# Side-chain replacements in a minibinder against a YopX family protein

The target was a YopX family protein from Bacteroidales, possibly a single domain of it.

Target sequence: MRESKFRGKRIDNDKWVYGDLIHCYGADAGRIFIKTFTGLYEVDPTTVGEYIGLKDNNGTDVWEGDIVEWENLMKINRRSVIAYRDRMFCFVDANNEPEEIWCCSFTKIGNIHDTPELLKTE

Starting binder sequence: NDDEELDKIIAISYPELRAKNRAFIASGYNEDDEEDKRTKKEIKTMSDRLSTLMIIREKRRKEKEKKQQ

All structures and binding outcomes below came from computer predictions, not from measurements.

## The binder's two helices and connecting loop

The first candidate carried I43E in binder helix 2, where the isoleucine had rested against the target's C103 and C104. Predicted binding was weaker, so the starting design remained the template, the best design so far on which each candidate was built. The glutamate only grazed target W102, C103 and C104, and binder I25 and K40 also lost their cysteine contacts. A charged group was probably a poor substitute for a hydrocarbon against this largely nonpolar patch.

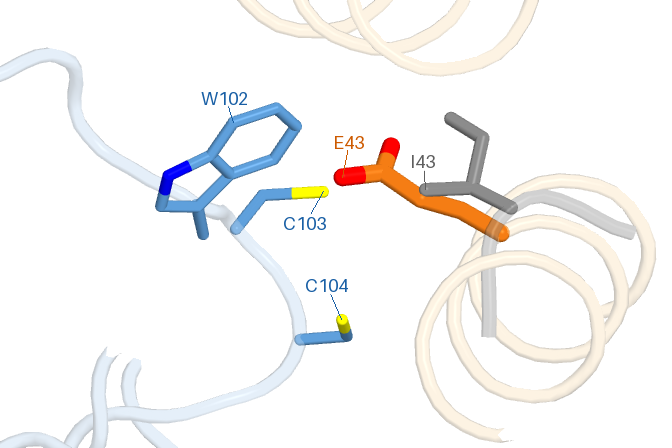
I43E is shown with target W102, C103 and C104, with the old side chain gray, the new one orange and target residues blue, as in all close-ups. Each close-up shows one of several predicted models, with close polar atoms joined by dashes; the text follows the consensus of the predictions, so the two can differ.

D33E lengthened an acidic residue in the binder's loop that had no lasting contact with the target. Computed binding hardly moved, and the template was kept. The glutamate also stayed clear of the target, and the few contacts that shifted elsewhere had little apparent net effect.

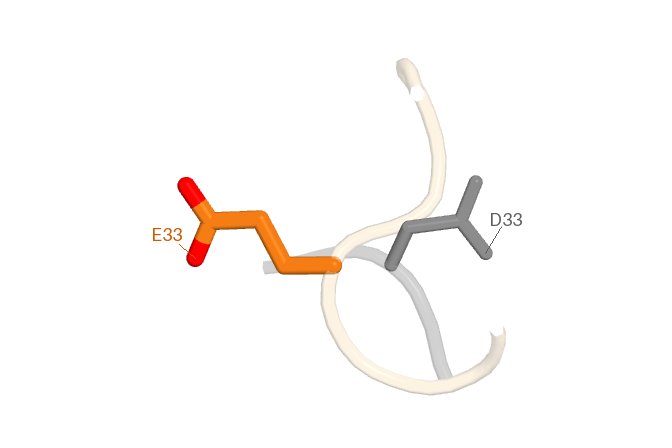
D33E is shown with the old binder laid onto the new pose and no target residue near enough to draw.

In binder helix 1, R18L removed an arginine that lay against target E100 and formed a salt bridge with it. The replacement was predicted to stabilize the complex, and this candidate became the template. The leucine still touched E100 and also reached target W102, although the contacts of binder I25 with target C103 and binder I43 with target C104 lapsed. Covering the tryptophan ring was probably worth more than the salt bridge, particularly as binder R22 still paired with E100.

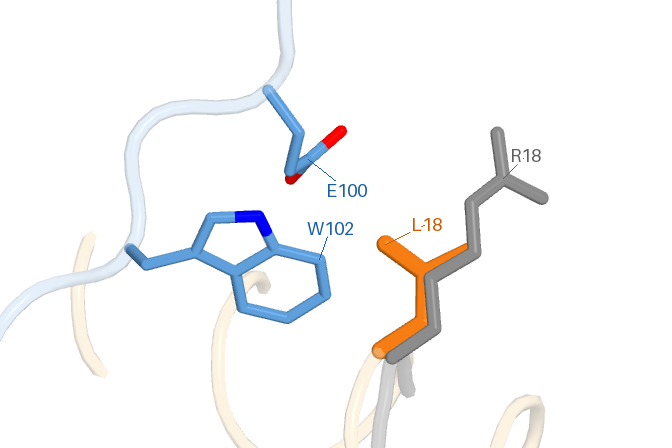
R18L is shown with target E100 and W102.

## The end of helix 1 and the face of helix 2

A26R placed a long, positively charged side chain in binder helix 1, where alanine had just brushed target R2. Computed binding went down, and the replacement was dropped. The arginine found no stable partner, and binder Y14 lost contact with target W102, while binder I25 and I43 regained their cysteine contacts. A small shift in the binder's seating may have been responsible, but the contacts gave no clear cause.

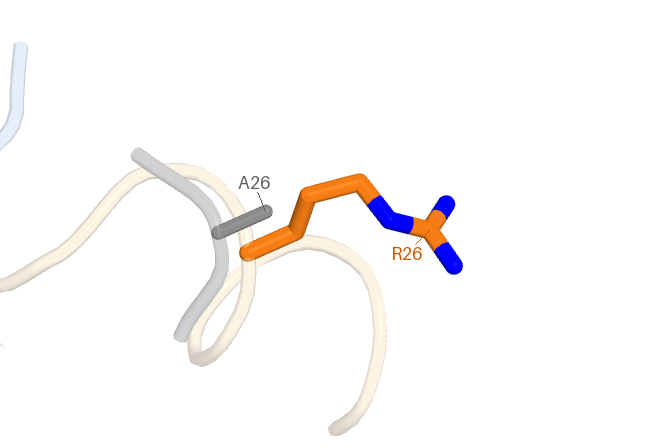
A26R is shown with no target residue within drawing range.

K40Q exchanged a helix 2 lysine, which had leaned on target C104, for a neutral amide. It was predicted to diminish binding and was not retained. The glutamine formed a hydrogen bond to the backbone of target C103, and binder I43 again touched target C104. These contacts did not explain the decline.

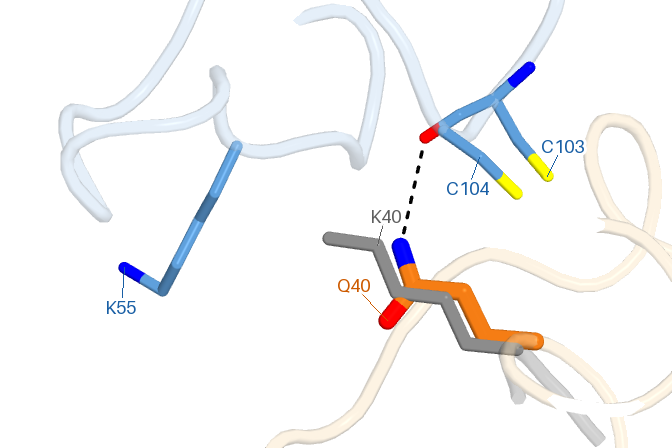
K40Q is shown with target K55, C103 and C104.

With A26L, the alanine bordering target R2 became a larger hydrophobic residue. Predicted binding was weaker than for the template, which stayed in place. The leucine reached target M88, and binder I25 and K40 touched target C103, but binder Y14 separated from target W102, as it had with A26R. On this template, a bulky residue at position 26 may have eased the binder away from the tryptophan.

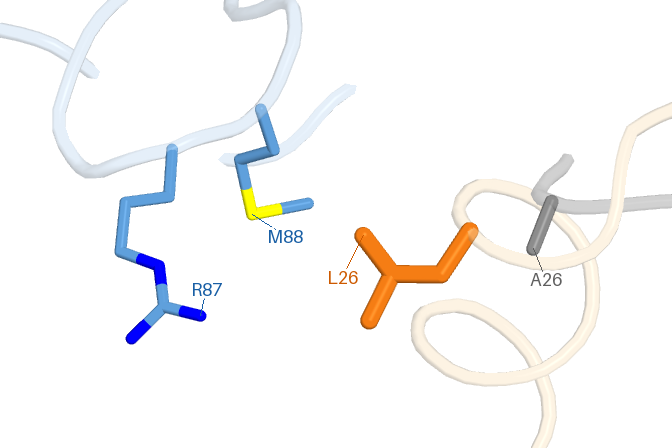
A26L is shown with target R87 and M88.

D48E extended the helix 2 aspartate that formed a salt bridge with target K75. The candidate matched the template in computed binding and was set aside. The glutamate made no persistent contact, which suggested that the salt bridge had contributed little, as is common for ion pairs exposed to water.

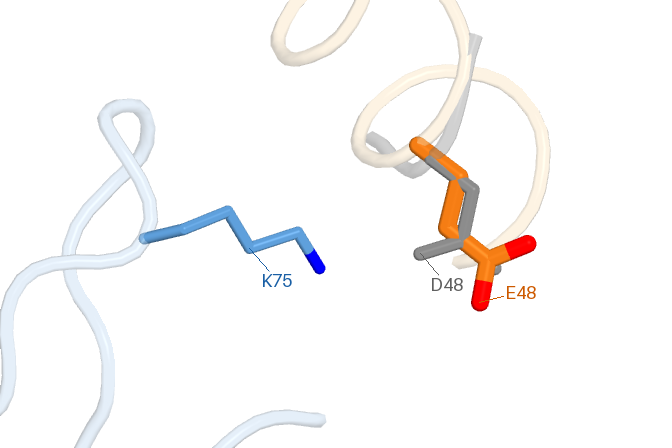
D48E is shown with target K75.

The neighboring replacement, S47F, put an aromatic ring where a serine had made only glancing contact with target L73. Computed binding went up, and the template from then on carried both R18L and S47F. The phenylalanine nestled against target N72, L73 and W102. In addition, binder L50 met target L73, binder K40 met target C103, and binder N21 gained a hydrogen bond to target E100. The ring probably filled a space between the target's leucine and tryptophan that serine was too small to occupy.

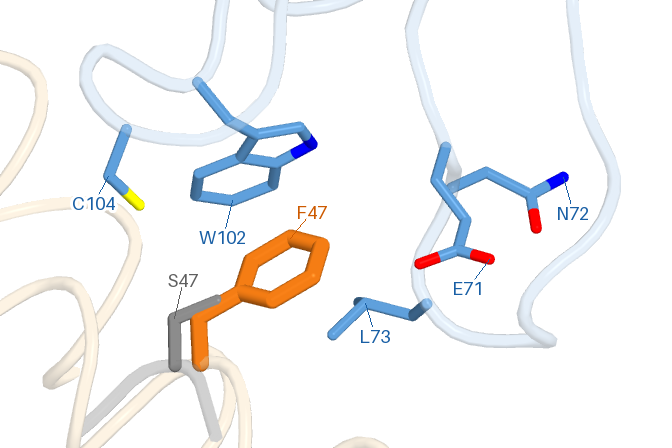
S47F is shown with target E71, N72, L73, W102 and C104.

## The connecting loop and its flanks

E31L removed the charge from a binder loop residue lying alongside target K55. Predicted binding was essentially unchanged, and the template stood. The leucine kept the K55 contact. Binder Y29 and K40 gained hydrogen bonds to the backbone of target K55 and C103, respectively, and Y29 shifted its packing from K55 to target L54, while binder I25 lost target I101. These exchanges apparently balanced out.

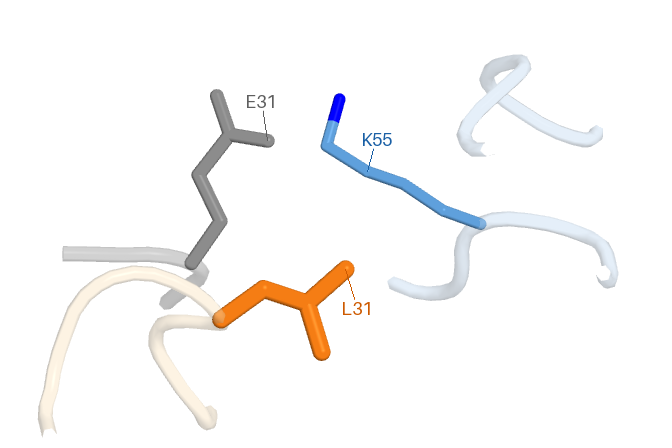
E31L is shown with target K55.

Next, N30D introduced a negative charge at a binder loop position that did not consistently touch the target. It was predicted neither to boost nor to diminish binding and was not adopted. The aspartate was likewise unengaged, so the charge presumably had little to act on.

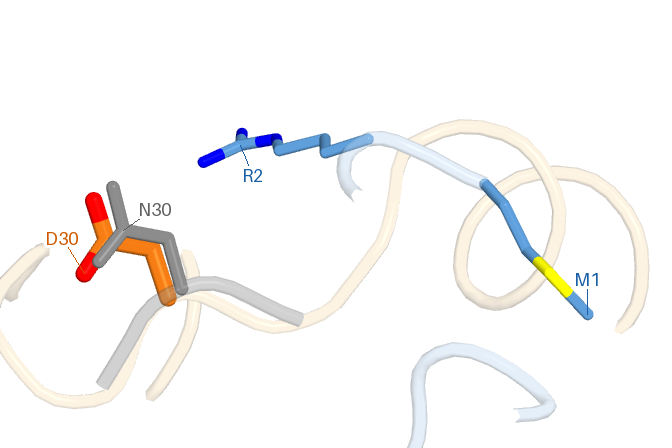
N30D is shown with target M1 and R2.

A26R was then tested on the template containing F47, in which binder A26 had no regular target contact. Computed binding held about level, and alanine was kept. The arginine merely skimmed target R2, and the contact between binder Y14 and target W102 survived. The earlier penalty therefore seemed to depend on the template, perhaps because F47 now steadied the binder at W102.

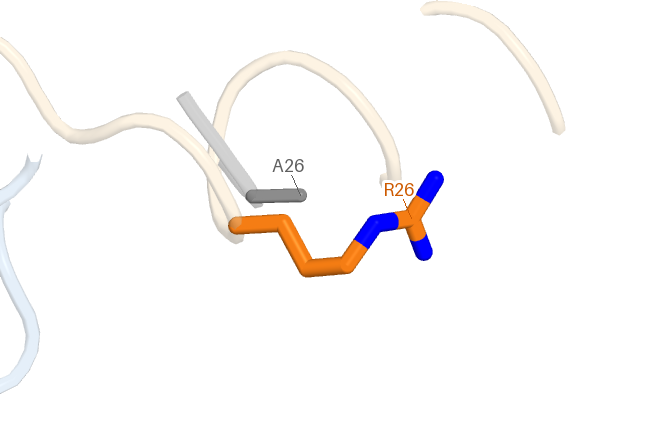
A26R is shown in the F47 background, with no target residue close enough to include.

K40Q was also repeated, with the binder's lysine now resting on target C103. The predicted stability of the complex stayed much the same, so the template did not change. The glutamine again hydrogen-bonded to the C103 backbone, while binder L18 lost contact with target W102. On neither template did this hydrogen bond bring a predicted advantage.

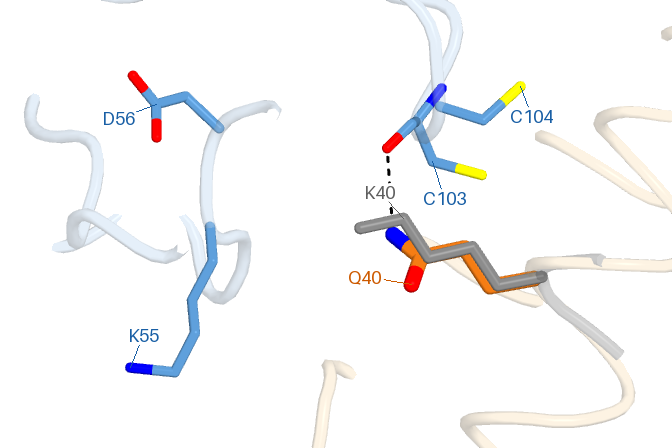
K40Q is shown with target K55, D56, C103 and C104.

A26G stripped the methyl group from the binder's alanine, which stood apart from the target. There was no appreciable change in predicted binding, and the glycine was not carried forward. It made only faint contact with target R2, consistent with a position at the rim of the interface.

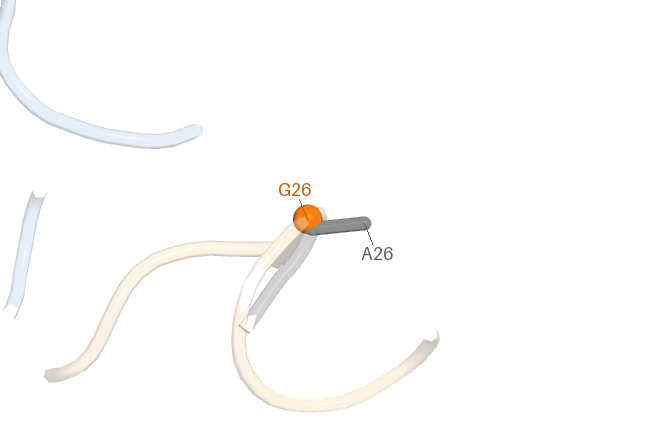
A26G is shown without target residues, none being near enough to draw.

## Helix 2 near target L73–K75, and the connecting loop

S51D replaced a helix 2 serine that sat against target L73 and hydrogen-bonded to its backbone. The replacement was predicted to destabilize the complex severely and was rejected. The aspartate touched target L73 and K75 and formed a salt bridge with K75, but the backbone hydrogen bond was gone. Serine can donate a hydrogen bond to a backbone carbonyl, whereas a charged aspartate cannot. Losing that bond and confining a charge beside L73 probably cost far more than the salt bridge returned.

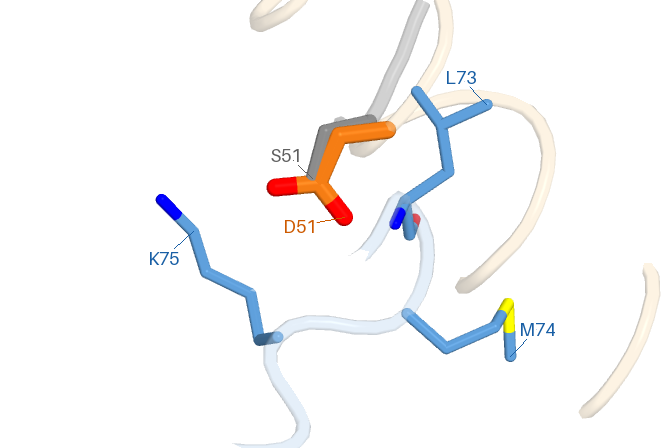
S51D is shown with target L73, M74 and K75.

In the binder's loop, E31M substituted methionine for the glutamate adjoining target K55. Computed binding remained comparable, and the template was retained. The methionine held no contact with the target. Together with E31L, this suggested that neither the charge at this position nor its contact with K55 mattered much.

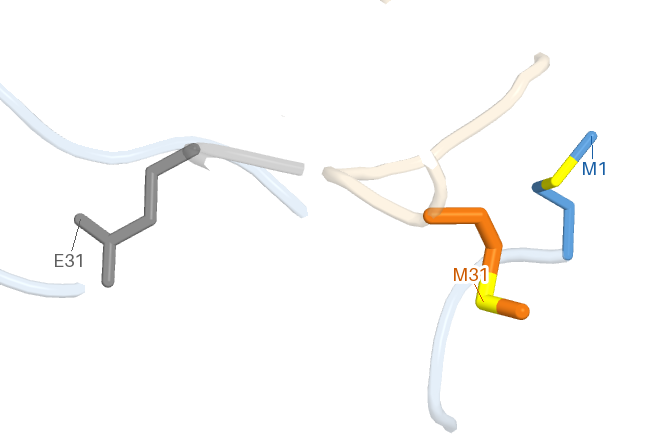
E31M is shown with target M1, with the old binder laid onto the new pose.

T52A shortened a helix 2 threonine that did not engage the target. Predicted binding was neither stronger nor weaker, and the threonine stayed. The alanine was equally uninvolved, so this position probably lay outside the binding face despite being next to binder S51.

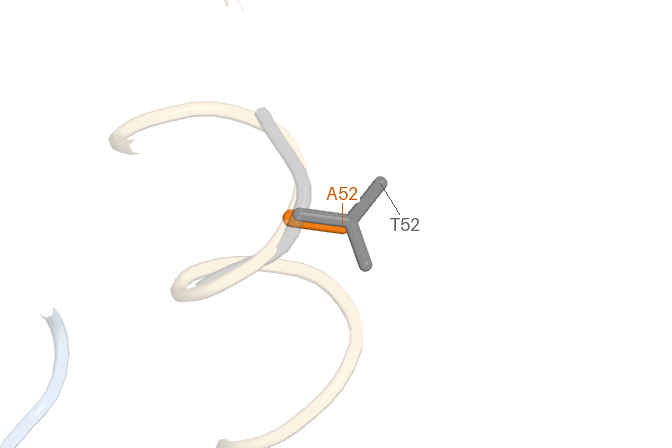
T52A is shown with no target residue close enough to appear.

G28W added a large ring to the binder's loop, where glycine had lightly touched target G53. The complex was predicted to be about as stable as before, and the replacement was not kept. The tryptophan spread over target R2, Y51 and G53. The contacts did not reveal why this brought no gain, though the cost of giving up a flexible loop glycine may have offset it.

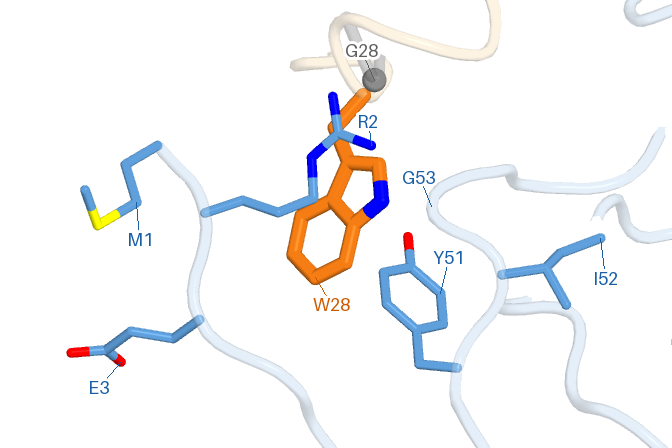
G28W is shown with target M1, R2, E3, Y51, I52 and G53.

E58L put a hydrophobic residue in place of the helix 2 glutamate lying against target M74. Computed binding showed little difference, leaving the template as it was. The leucine also lay against M74, suggesting that the carbon portion of the glutamate had already provided what this contact could offer.

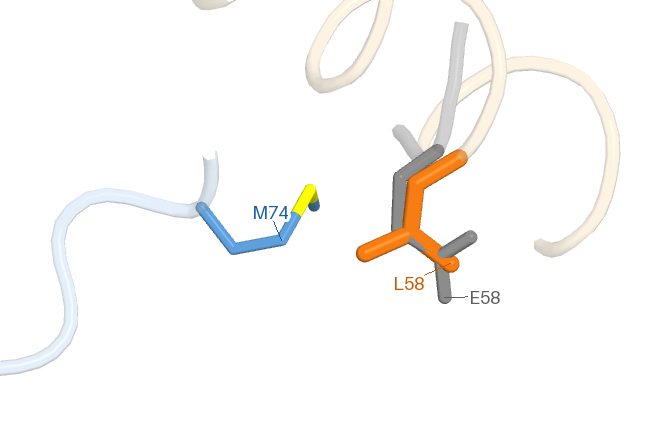
E58L is shown with target M74.

## What the target favored

The best design overall combined R18L and S47F. Its predicted binding was stronger than that of the starting design, and its interface was modelled with confidence.

Final binder sequence: NDDEELDKIIAISYPELLAKNRAFIASGYNEDDEEDKRTKKEIKTMFDRLSTLMIIREKRRKEKEKKQQ

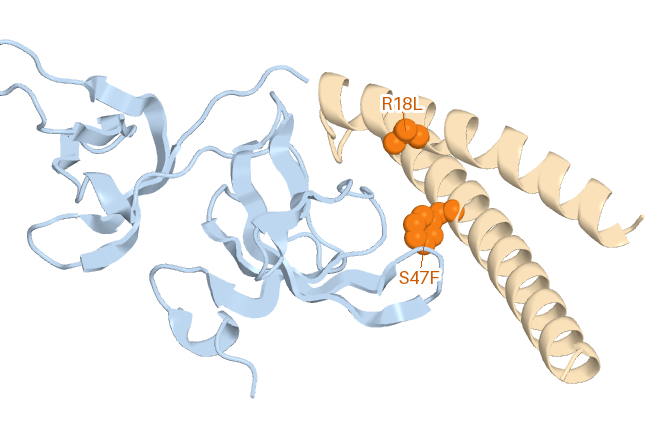
The whole final complex is shown with the target pale blue, the binder pale orange and the side chains that differ from the start as orange spheres.

The predictions favored hydrophobic coverage of target W102 and L73. Both retained replacements reached W102: leucine at binder position 18 and phenylalanine at 47, which also covered L73. Binder Y14, L17, L50, M54 and I55 extended this surface over target W102, L73 and M74, while binder F24 and I25 covered target C103, L54 and I101, although these binder positions were not varied. Beside the target's cysteines, binder position 43 favored nonpolar isoleucine over glutamate.

Among the polar contacts, the predictions most clearly favored a small, neutral hydrogen-bond donor at binder position 51, facing the backbone of target L73. The hydrogen bonds from binder N21 to target E100 and the backbone of I101 and C103 were also part of the final model, as was the salt bridge from binder R22 to E100, but neither residue was tested.

The predictions argued against acidic residues at binder position 43 and especially 51. Bulky residues at 26 and glutamine at 40 were neutral at best. Salt bridges to target K75 appeared to be worth little, and replacements in the binder's loop or at positions 52 and 58 left computed binding about the same. Added contact was associated with stronger predicted binding only where it put a nonpolar side chain against the patch around target W102.